Client: The target is acylphosphatase, a small enzyme that hydrolyzes acyl phosphates.

Its sequence is: MEKLRMNVQGRVQGVGFRYMTKMVADQLGVTGSVRNEDDGSVSITAIAPEDIMETFIKKIKDSPSPAGRVTYVDIQEDPLLEETEQFKVIQ

My starting nanobody is: QLQLVESGGGLVQAGGSLRLSCTASGSTQNYGWFRQGPGKEREFVAYISAYDGESYYADSVKGRFTISRDNAKNTLYLQMNSLKSEDTAVYYCAAFPVTPLSPSYVWGKGTRVTVSS

Predicted complex (target, then binder):
Amino acid sequence: MEKLRMNVQGRVQGVGFRYMTKMVADQLGVTGSVRNEDDGSVSITAIAPEDIMETFIKKIKDSPSPAGRVTYVDIQEDPLLEETEQFKVIQ
Amino acid sequence: QLQLVESGGGLVQAGGSLRLSCTASGSTQNYGWFRQGPGKEREFVAYISAYDGESYYADSVKGRFTISRDNAKNTLYLQMNSLKSEDTAVYYCAAFPVTPLSPSYVWGKGTRVTVSS
Repeated sequence: MEKLRMNVQGRVQGVGFRYMTKMVADQLGVTGSVRNEDDGSVSITAIAPEDIMETFIKKIKDSPSPAGRVTYVDIQEDPLLEETEQFKVIQ
Repeated sequence: QLQLVESGGGLVQAGGSLRLSCTASGSTQNYGWFRQGPGKEREFVAYISAYDGESYYADSVKGRFTISRDNAKNTLYLQMNSLKSEDTAVYYCAAFPVTPLSPSYVWGKGTRVTVSS
């Protein structure tokens, strides 16, 4: 199981990004969370096996929303993330 | 190849209502509505999940717009009530990948909605 934190920059707020990130996560079986940040970025926590995580990251980089545009993704391991049973949109 | 055709756009007075339709040429699972106003970038309006049937809305349309689907007709609807001049835009239907390995998004050609005062 990989445990990652991502910070996603670009045109990622107001474009349905959080909701379509959850759509992708639910389809792949990724657990974690997504939230908007005050600086216009989106933060994601994700837990999944390595091959699933690789696919998830590619989908995020290509923007899960067709109205969105991702310009940069910062990815860091966080082994302290608590395992959860679902992927949640945090308001 | 999947094709999406929007209809139902037109000219309407502020406070009025319109219902948009999006008919898919084949089975699809996840749909959404987007719009592009004059001089603006395309923005999210509403989405309905095939997985759990939940609906999500942009803050600017919550309480006024309702997304729904008719699976027997491969058709997505957007009921727009209490229309404002700010809702003037070309409205696009979009379909999302069936699986994580599917191709990118499919867009309709759009239908124009003009809200006059």

Where does it sit?

Consultant: Against a helix and nearby loops. The target's helix presents Y19, M20, M23 and Q27, a loop presents S63 through A67, and a strand adds R11. Numbering is sequential along each chain, without an antibody scheme. All structures and outcomes here are computed predictions, not measurements.

Client: In the first round, does Y56E diminish binding?

Consultant: Yes, predicted binding is greatly diminished. The binder's Y56 rests against the target's Y19, and with glutamate the complex has no reliable pose. A small charged group is probably a poor substitute for that ring. The starting design remains our baseline, the best so far.

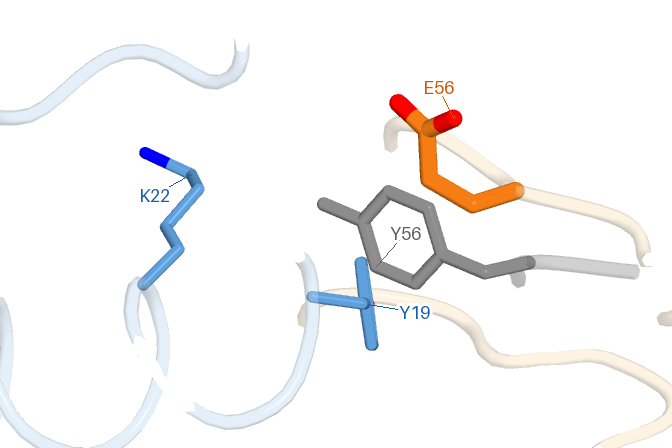
Y56E near target Y19 and K22, with the old side chain gray, the new one orange and target residues blue. Dashes in these pictures mark polar contacts in a single prediction; only those that persist from model to model count as bonds in the text.

Client: After S102G, how well does it bind?

Consultant: About as well as before, the predictions suggest. Serine only grazes the target's K59 and glycine makes no lasting contact, so little seems at stake. The baseline stays.

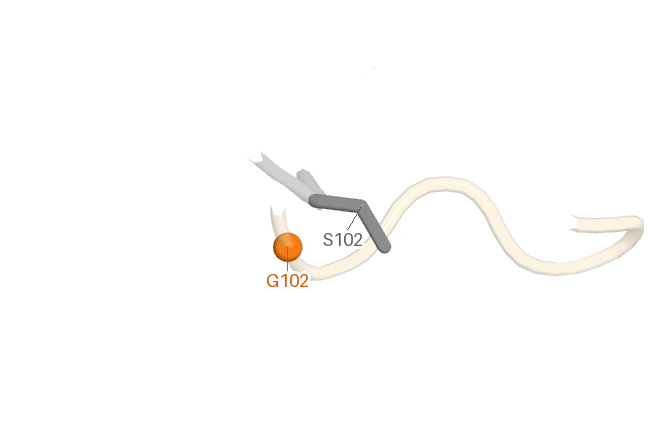
S102G, with no target residue close enough to draw.

Client: Does F96M+Y105H make the association less stable?

Consultant: No, it is predicted to become more stable. M96 keeps phenylalanine's contacts with target M20, M23 and P66. H105 keeps a hydrogen bond to the target's P64 backbone and packing against P66, but gives up tyrosine's other contacts along that loop. The binder's W107 also reaches target A67. A flexible chain and a smaller ring may fit the loop better, though neither change is isolated. Both enter the baseline.

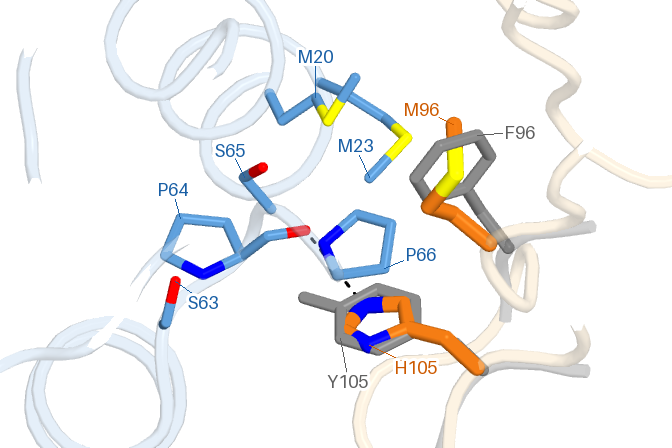
F96M+Y105H beside target M20, M23 and S63 through P66.

Client: Is binding diminished with Y51I+A94D+M96F+H105Y?

Consultant: Yes, sharply, in the predictions. I51 still touches target D26, but the restored F96 meets target M23 and Q27, leaving M20 and P66 to Y105. The binder's F44 loses its backbone hydrogen bond with target G14. D94 also puts a charge beside the target's nonpolar M20, which may be costly. None of the four is kept.

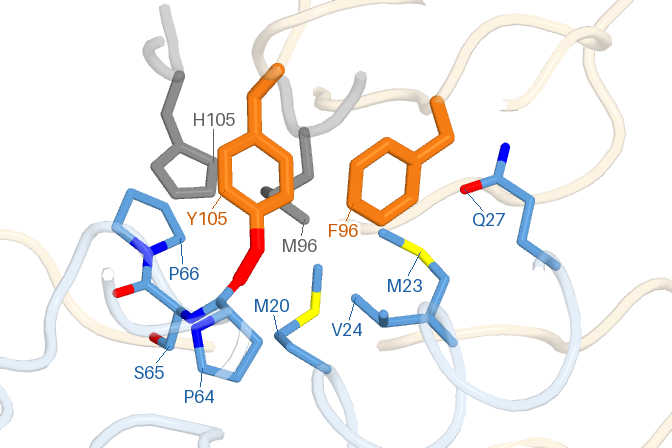
M96F+H105Y among target M20, M23, Q27, P64 and P66.

Client: How well does it bind after S49D+P103L?

Consultant: It is expected to bind less well, so the baseline holds. Neither original residue has a steady contact. L103 merely brushes target K59, while D49 brings a negative charge near target D26. Repulsion is a plausible cause, along with packing lost by the binder's F44 and W107.

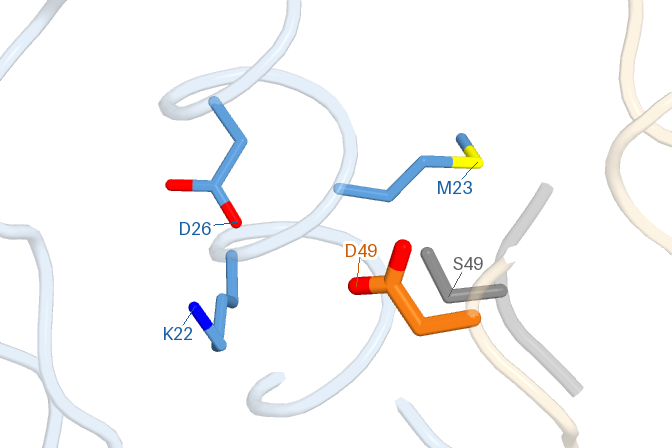
S49D near target K22, M23 and D26.

Client: Does N30T+H105L destabilize the association?

Consultant: Yes, the modelled association is far less stable. T30 still meets target M23, but L105 leaves the target's P64 and P66 for M23. The nanobody shifts, gaining helix contacts while losing some at target R11 and A67. Leucine's side chain cannot hydrogen-bond, which may loosen the hold on the loop. The pair is dropped.

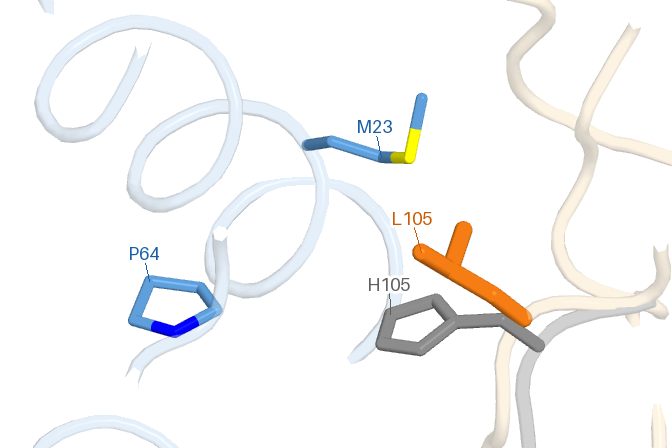
H105L near target M23 and P64, with the old binder overlaid on the new pose.

Client: Does N30S+Y51S+D52E+P100T diminish binding?

Consultant: Yes, computed binding falls steeply. S30 stays against target M23, but the other three positions lose touch. That removes Y51's packing against target D26, plus P100's contact with target L28 and backbone hydrogen bond to K59. These losses, with reduced packing by the binder's M96, probably outweigh any relief of repulsion between D52 and target D26. The baseline stands.

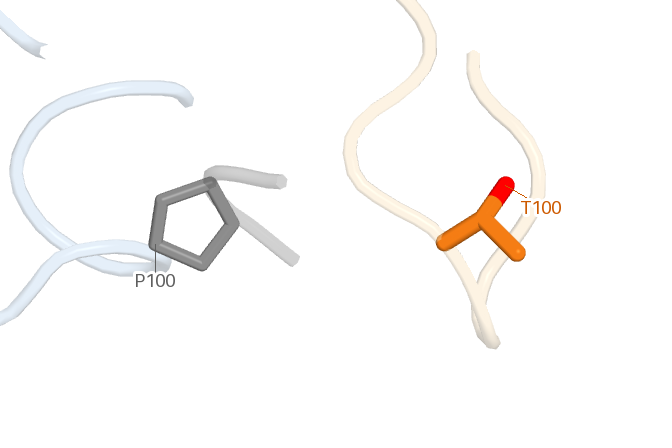
P100T, with the old binder overlaid on the new pose and no target residue near enough to draw.

Client: After Y47N+Y56F+A94G+A95M, how well does it bind?

Consultant: Better than before, by prediction. N47 keeps tyrosine's contacts with target M20 and M23 and adds a hydrogen bond to the Y19 backbone. F56 extends from target Y19 to K22, M23 and V89, while G94 and M95 only skim the surface. The pose shifts: binder S49 hydrogen-bonds to target D26 and binder D52 forms a salt bridge with target K22, as contacts at R11 and G14 are lost. A closer fit to the helix may explain the gain, but the credit belongs to the group. All four carry forward.

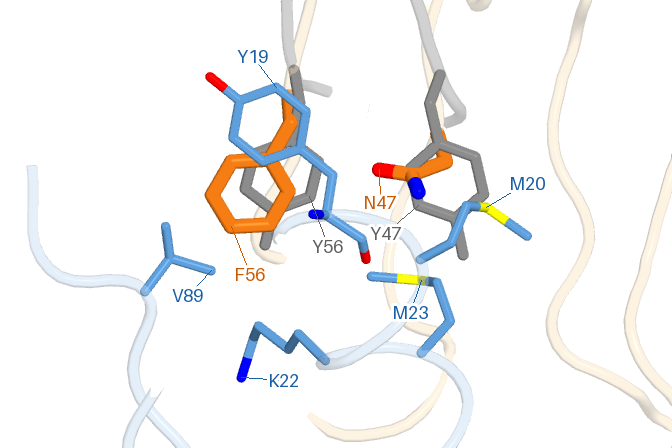
Y47N+Y56F with target Y19, M20, K22, M23 and V89.

Client: Does N47Y make that association less stable?

Consultant: No, predicted stability is about the same. Tyrosine trades the bond to the target's Y19 backbone for one to D26 and still touches M23. New hydrogen bonds from the binder's M96 and H105 may offset lost packing. The baseline keeps N47.

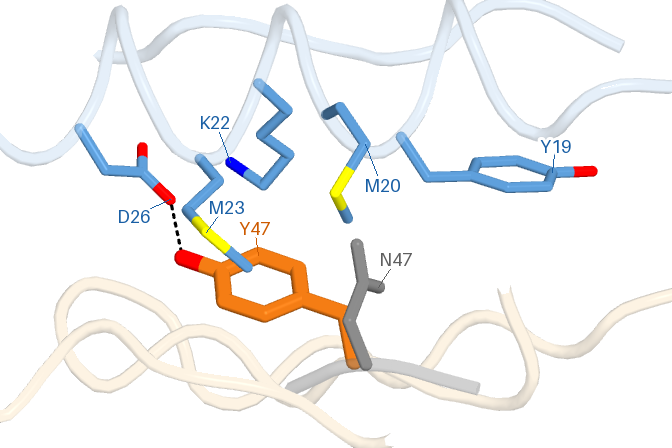
N47Y beside target Y19, M20, K22, M23 and D26.

Client: Is binding diminished in the V98L variant?

Consultant: No, it is predicted to be enhanced. Valine touches target Q27 and L28; leucine reaches V24 and K59 too. One extra carbon probably helps fill a largely nonpolar patch between the target's helices. The binder's E41 and R42 also regain contacts with target R11, although S49 loses its bond to target D26. L98 joins the baseline.

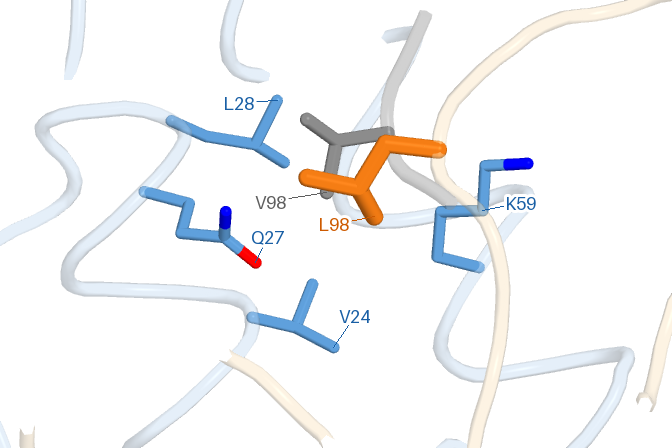
V98L among target V24, Q27, L28 and K59.

Client: How well does it bind with F56P+L98T?

Consultant: Much less well, according to the predictions. P56 retains target Y19 but loses K22 and V89. T98 gains a hydrogen bond to target Q27 but no longer reaches L28 or K59. Both side chains are smaller, and the new bond apparently cannot repay the lost packing. Neither is kept.

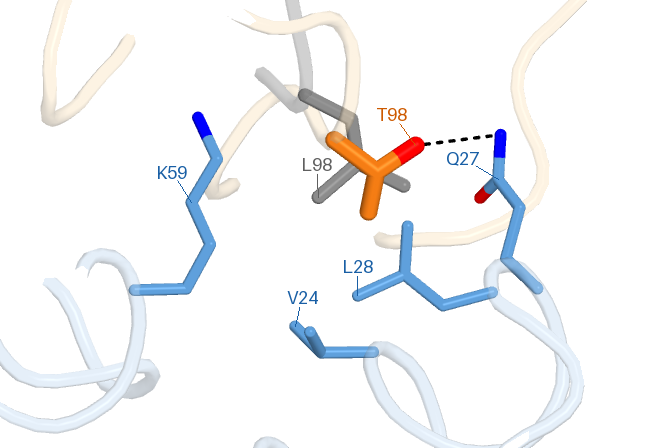
L98T among target V24, Q27, L28 and K59.

Client: Does N47Y+P100I make the complex less stable?

Consultant: Yes, far less stable as modelled. Y47 lies against target M23 without the bond to Y19. I100 finds target T55, where proline now has no steady contact, but contacts at target R11 and A67 disappear. The added packing seems insufficient, and the baseline is unchanged.

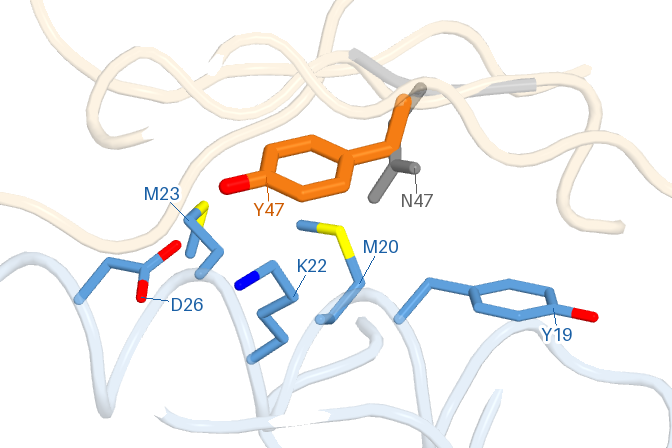
N47Y near target Y19, M20, K22, M23 and D26.

Client: Does N47Y alone diminish binding on this baseline?

Consultant: Yes, predicted binding is greatly diminished. The bond to the target's Y19 backbone gives way to packing against M23. Binder H105 loses its bond to target D62, and W107 its contact with target A67. The same change is neutral alongside V98, where tyrosine bonds to target D26, so the fit with L98 may deny it that alternative. N47 stays.

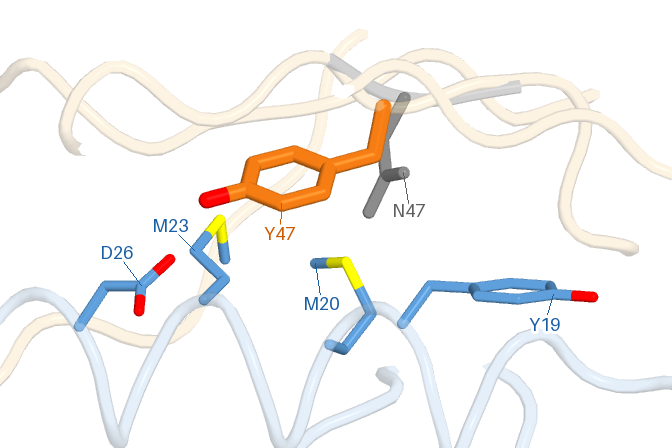
N47Y with target Y19, M20, M23 and D26.

Client: After I48V+F56L+G94Y+S104D, how well does it bind?

Consultant: Far less well is the prediction, with no dependable pose. The binder's I48, G94 and S104 make only glancing contacts, whereas F56 lies against target Y19, K22 and V89. Losing that ring or crowding position 94 could be responsible, but there are no new contacts to judge from. The baseline holds.

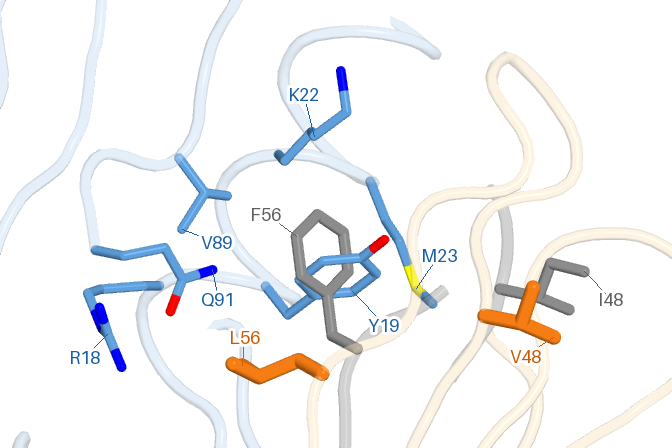
I48V+F56L near target Y19, K22, M23 and V89.

Client: Does N30H+D52S+M95A+P97I destabilize the association?

Consultant: Yes, computed stability drops sharply. H30 preserves the contacts with target M23 and Q27, I97 preserves the backbone bond to target K59, and position 95 remains marginal. The clearest loss is D52's salt bridge to target K22, a possible cause that four simultaneous changes cannot establish. None carries forward.

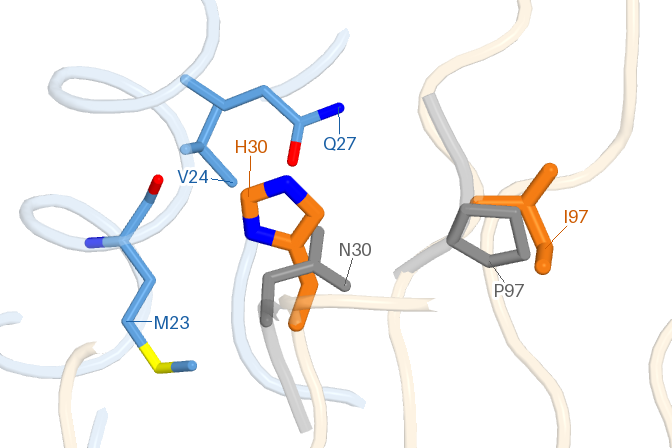
N30H+P97I beside target M23, V24 and Q27.

Client: Is binding diminished with N47Y+A50G+Y51S+G94A?

Consultant: Yes, by a large predicted margin. Y47 exchanges the bond to target Y19 for packing against M20 and M23. S51 hydrogen-bonds to target D26 in place of tyrosine's packing, while positions 50 and 94 contribute little or no contact. The pose shifts and binder M96 leaves target K59, D62 and S63, perhaps to accommodate the larger Y47. The baseline stays.

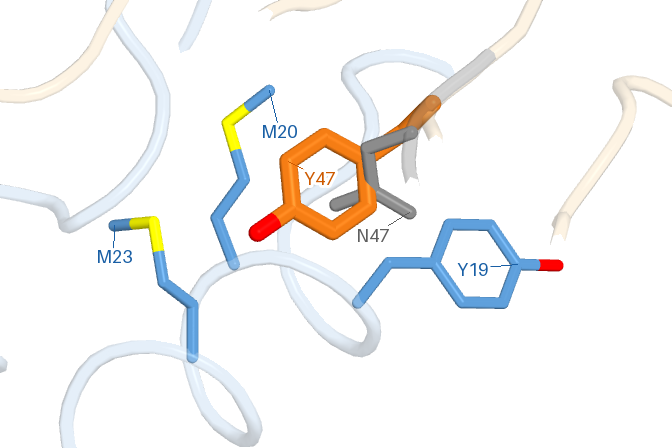
N47Y against target Y19, M20 and M23.

Client: And how well does it bind after I48L?

Consultant: It is expected to bind about as well as before. Either isomer only grazes target M23, so the interface probably changes little. I48 is retained.

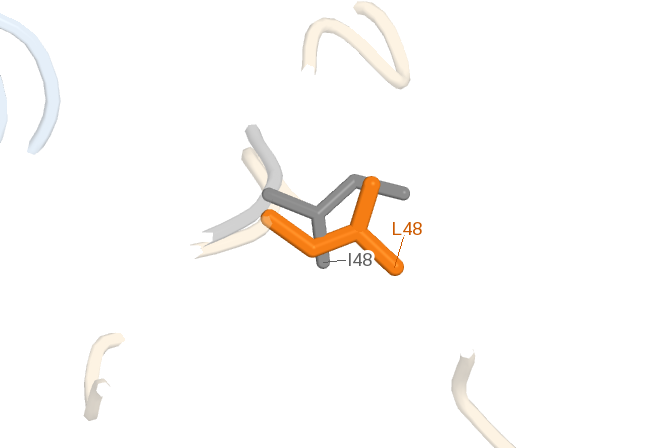
I48L, with no target residue within drawing distance.

Client: Which design comes out best overall?

Consultant: The one carrying Y47N+Y56F+A94G+A95M+F96M+V98L+Y105H. It is predicted to bind far better than the start, with a confidently modelled interface.

Its sequence is: QLQLVESGGGLVQAGGSLRLSCTASGSTQNYGWFRQGPGKEREFVANISAYDGESFYADSVKGRFTISRDNAKNTLYLQMNSLKSEDTAVYYCGMMPLTPLSPSHVWGKGTRVTVSS

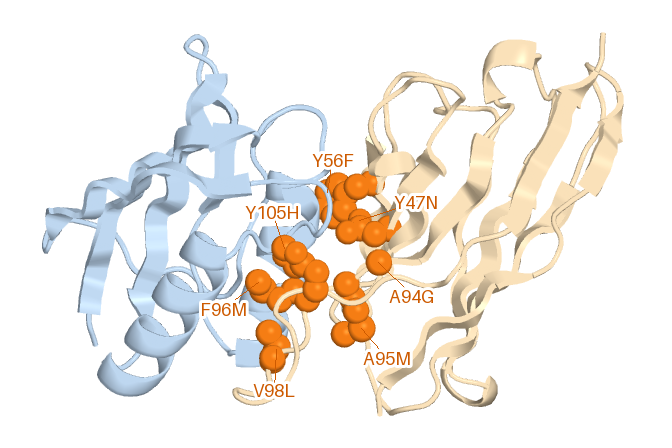
The whole final complex, with the target pale blue, the binder pale orange and side chains that differ from the start as orange spheres.

Client: What does this target want from a binder?

Consultant: The predictions favor broad nonpolar packing with a few well-placed polar groups. Single changes give the clearest support to leucine at 98, against target V24, Q27, L28 and K59, and, alongside it, asparagine at 47 for the target's Y19 backbone. They also point to an aromatic ring at 56, beside target Y19.

Grouped changes suggest flexible methionine at 96 and hydrogen-bonding histidine at 105, along the target's K59 to P66 stretch, and aspartate at 52 facing target K22. The binder's F34, F44 and W107 supply further packing, and E41 and R42 hold target R11, though none of these is varied.

The predictions argue against replacing the ring at 56 with a nonaromatic group, shortening 98, or pairing Y47 with L98. More tentatively, they disfavor a new negative charge at 49, near target D26, or at 94, near target M20.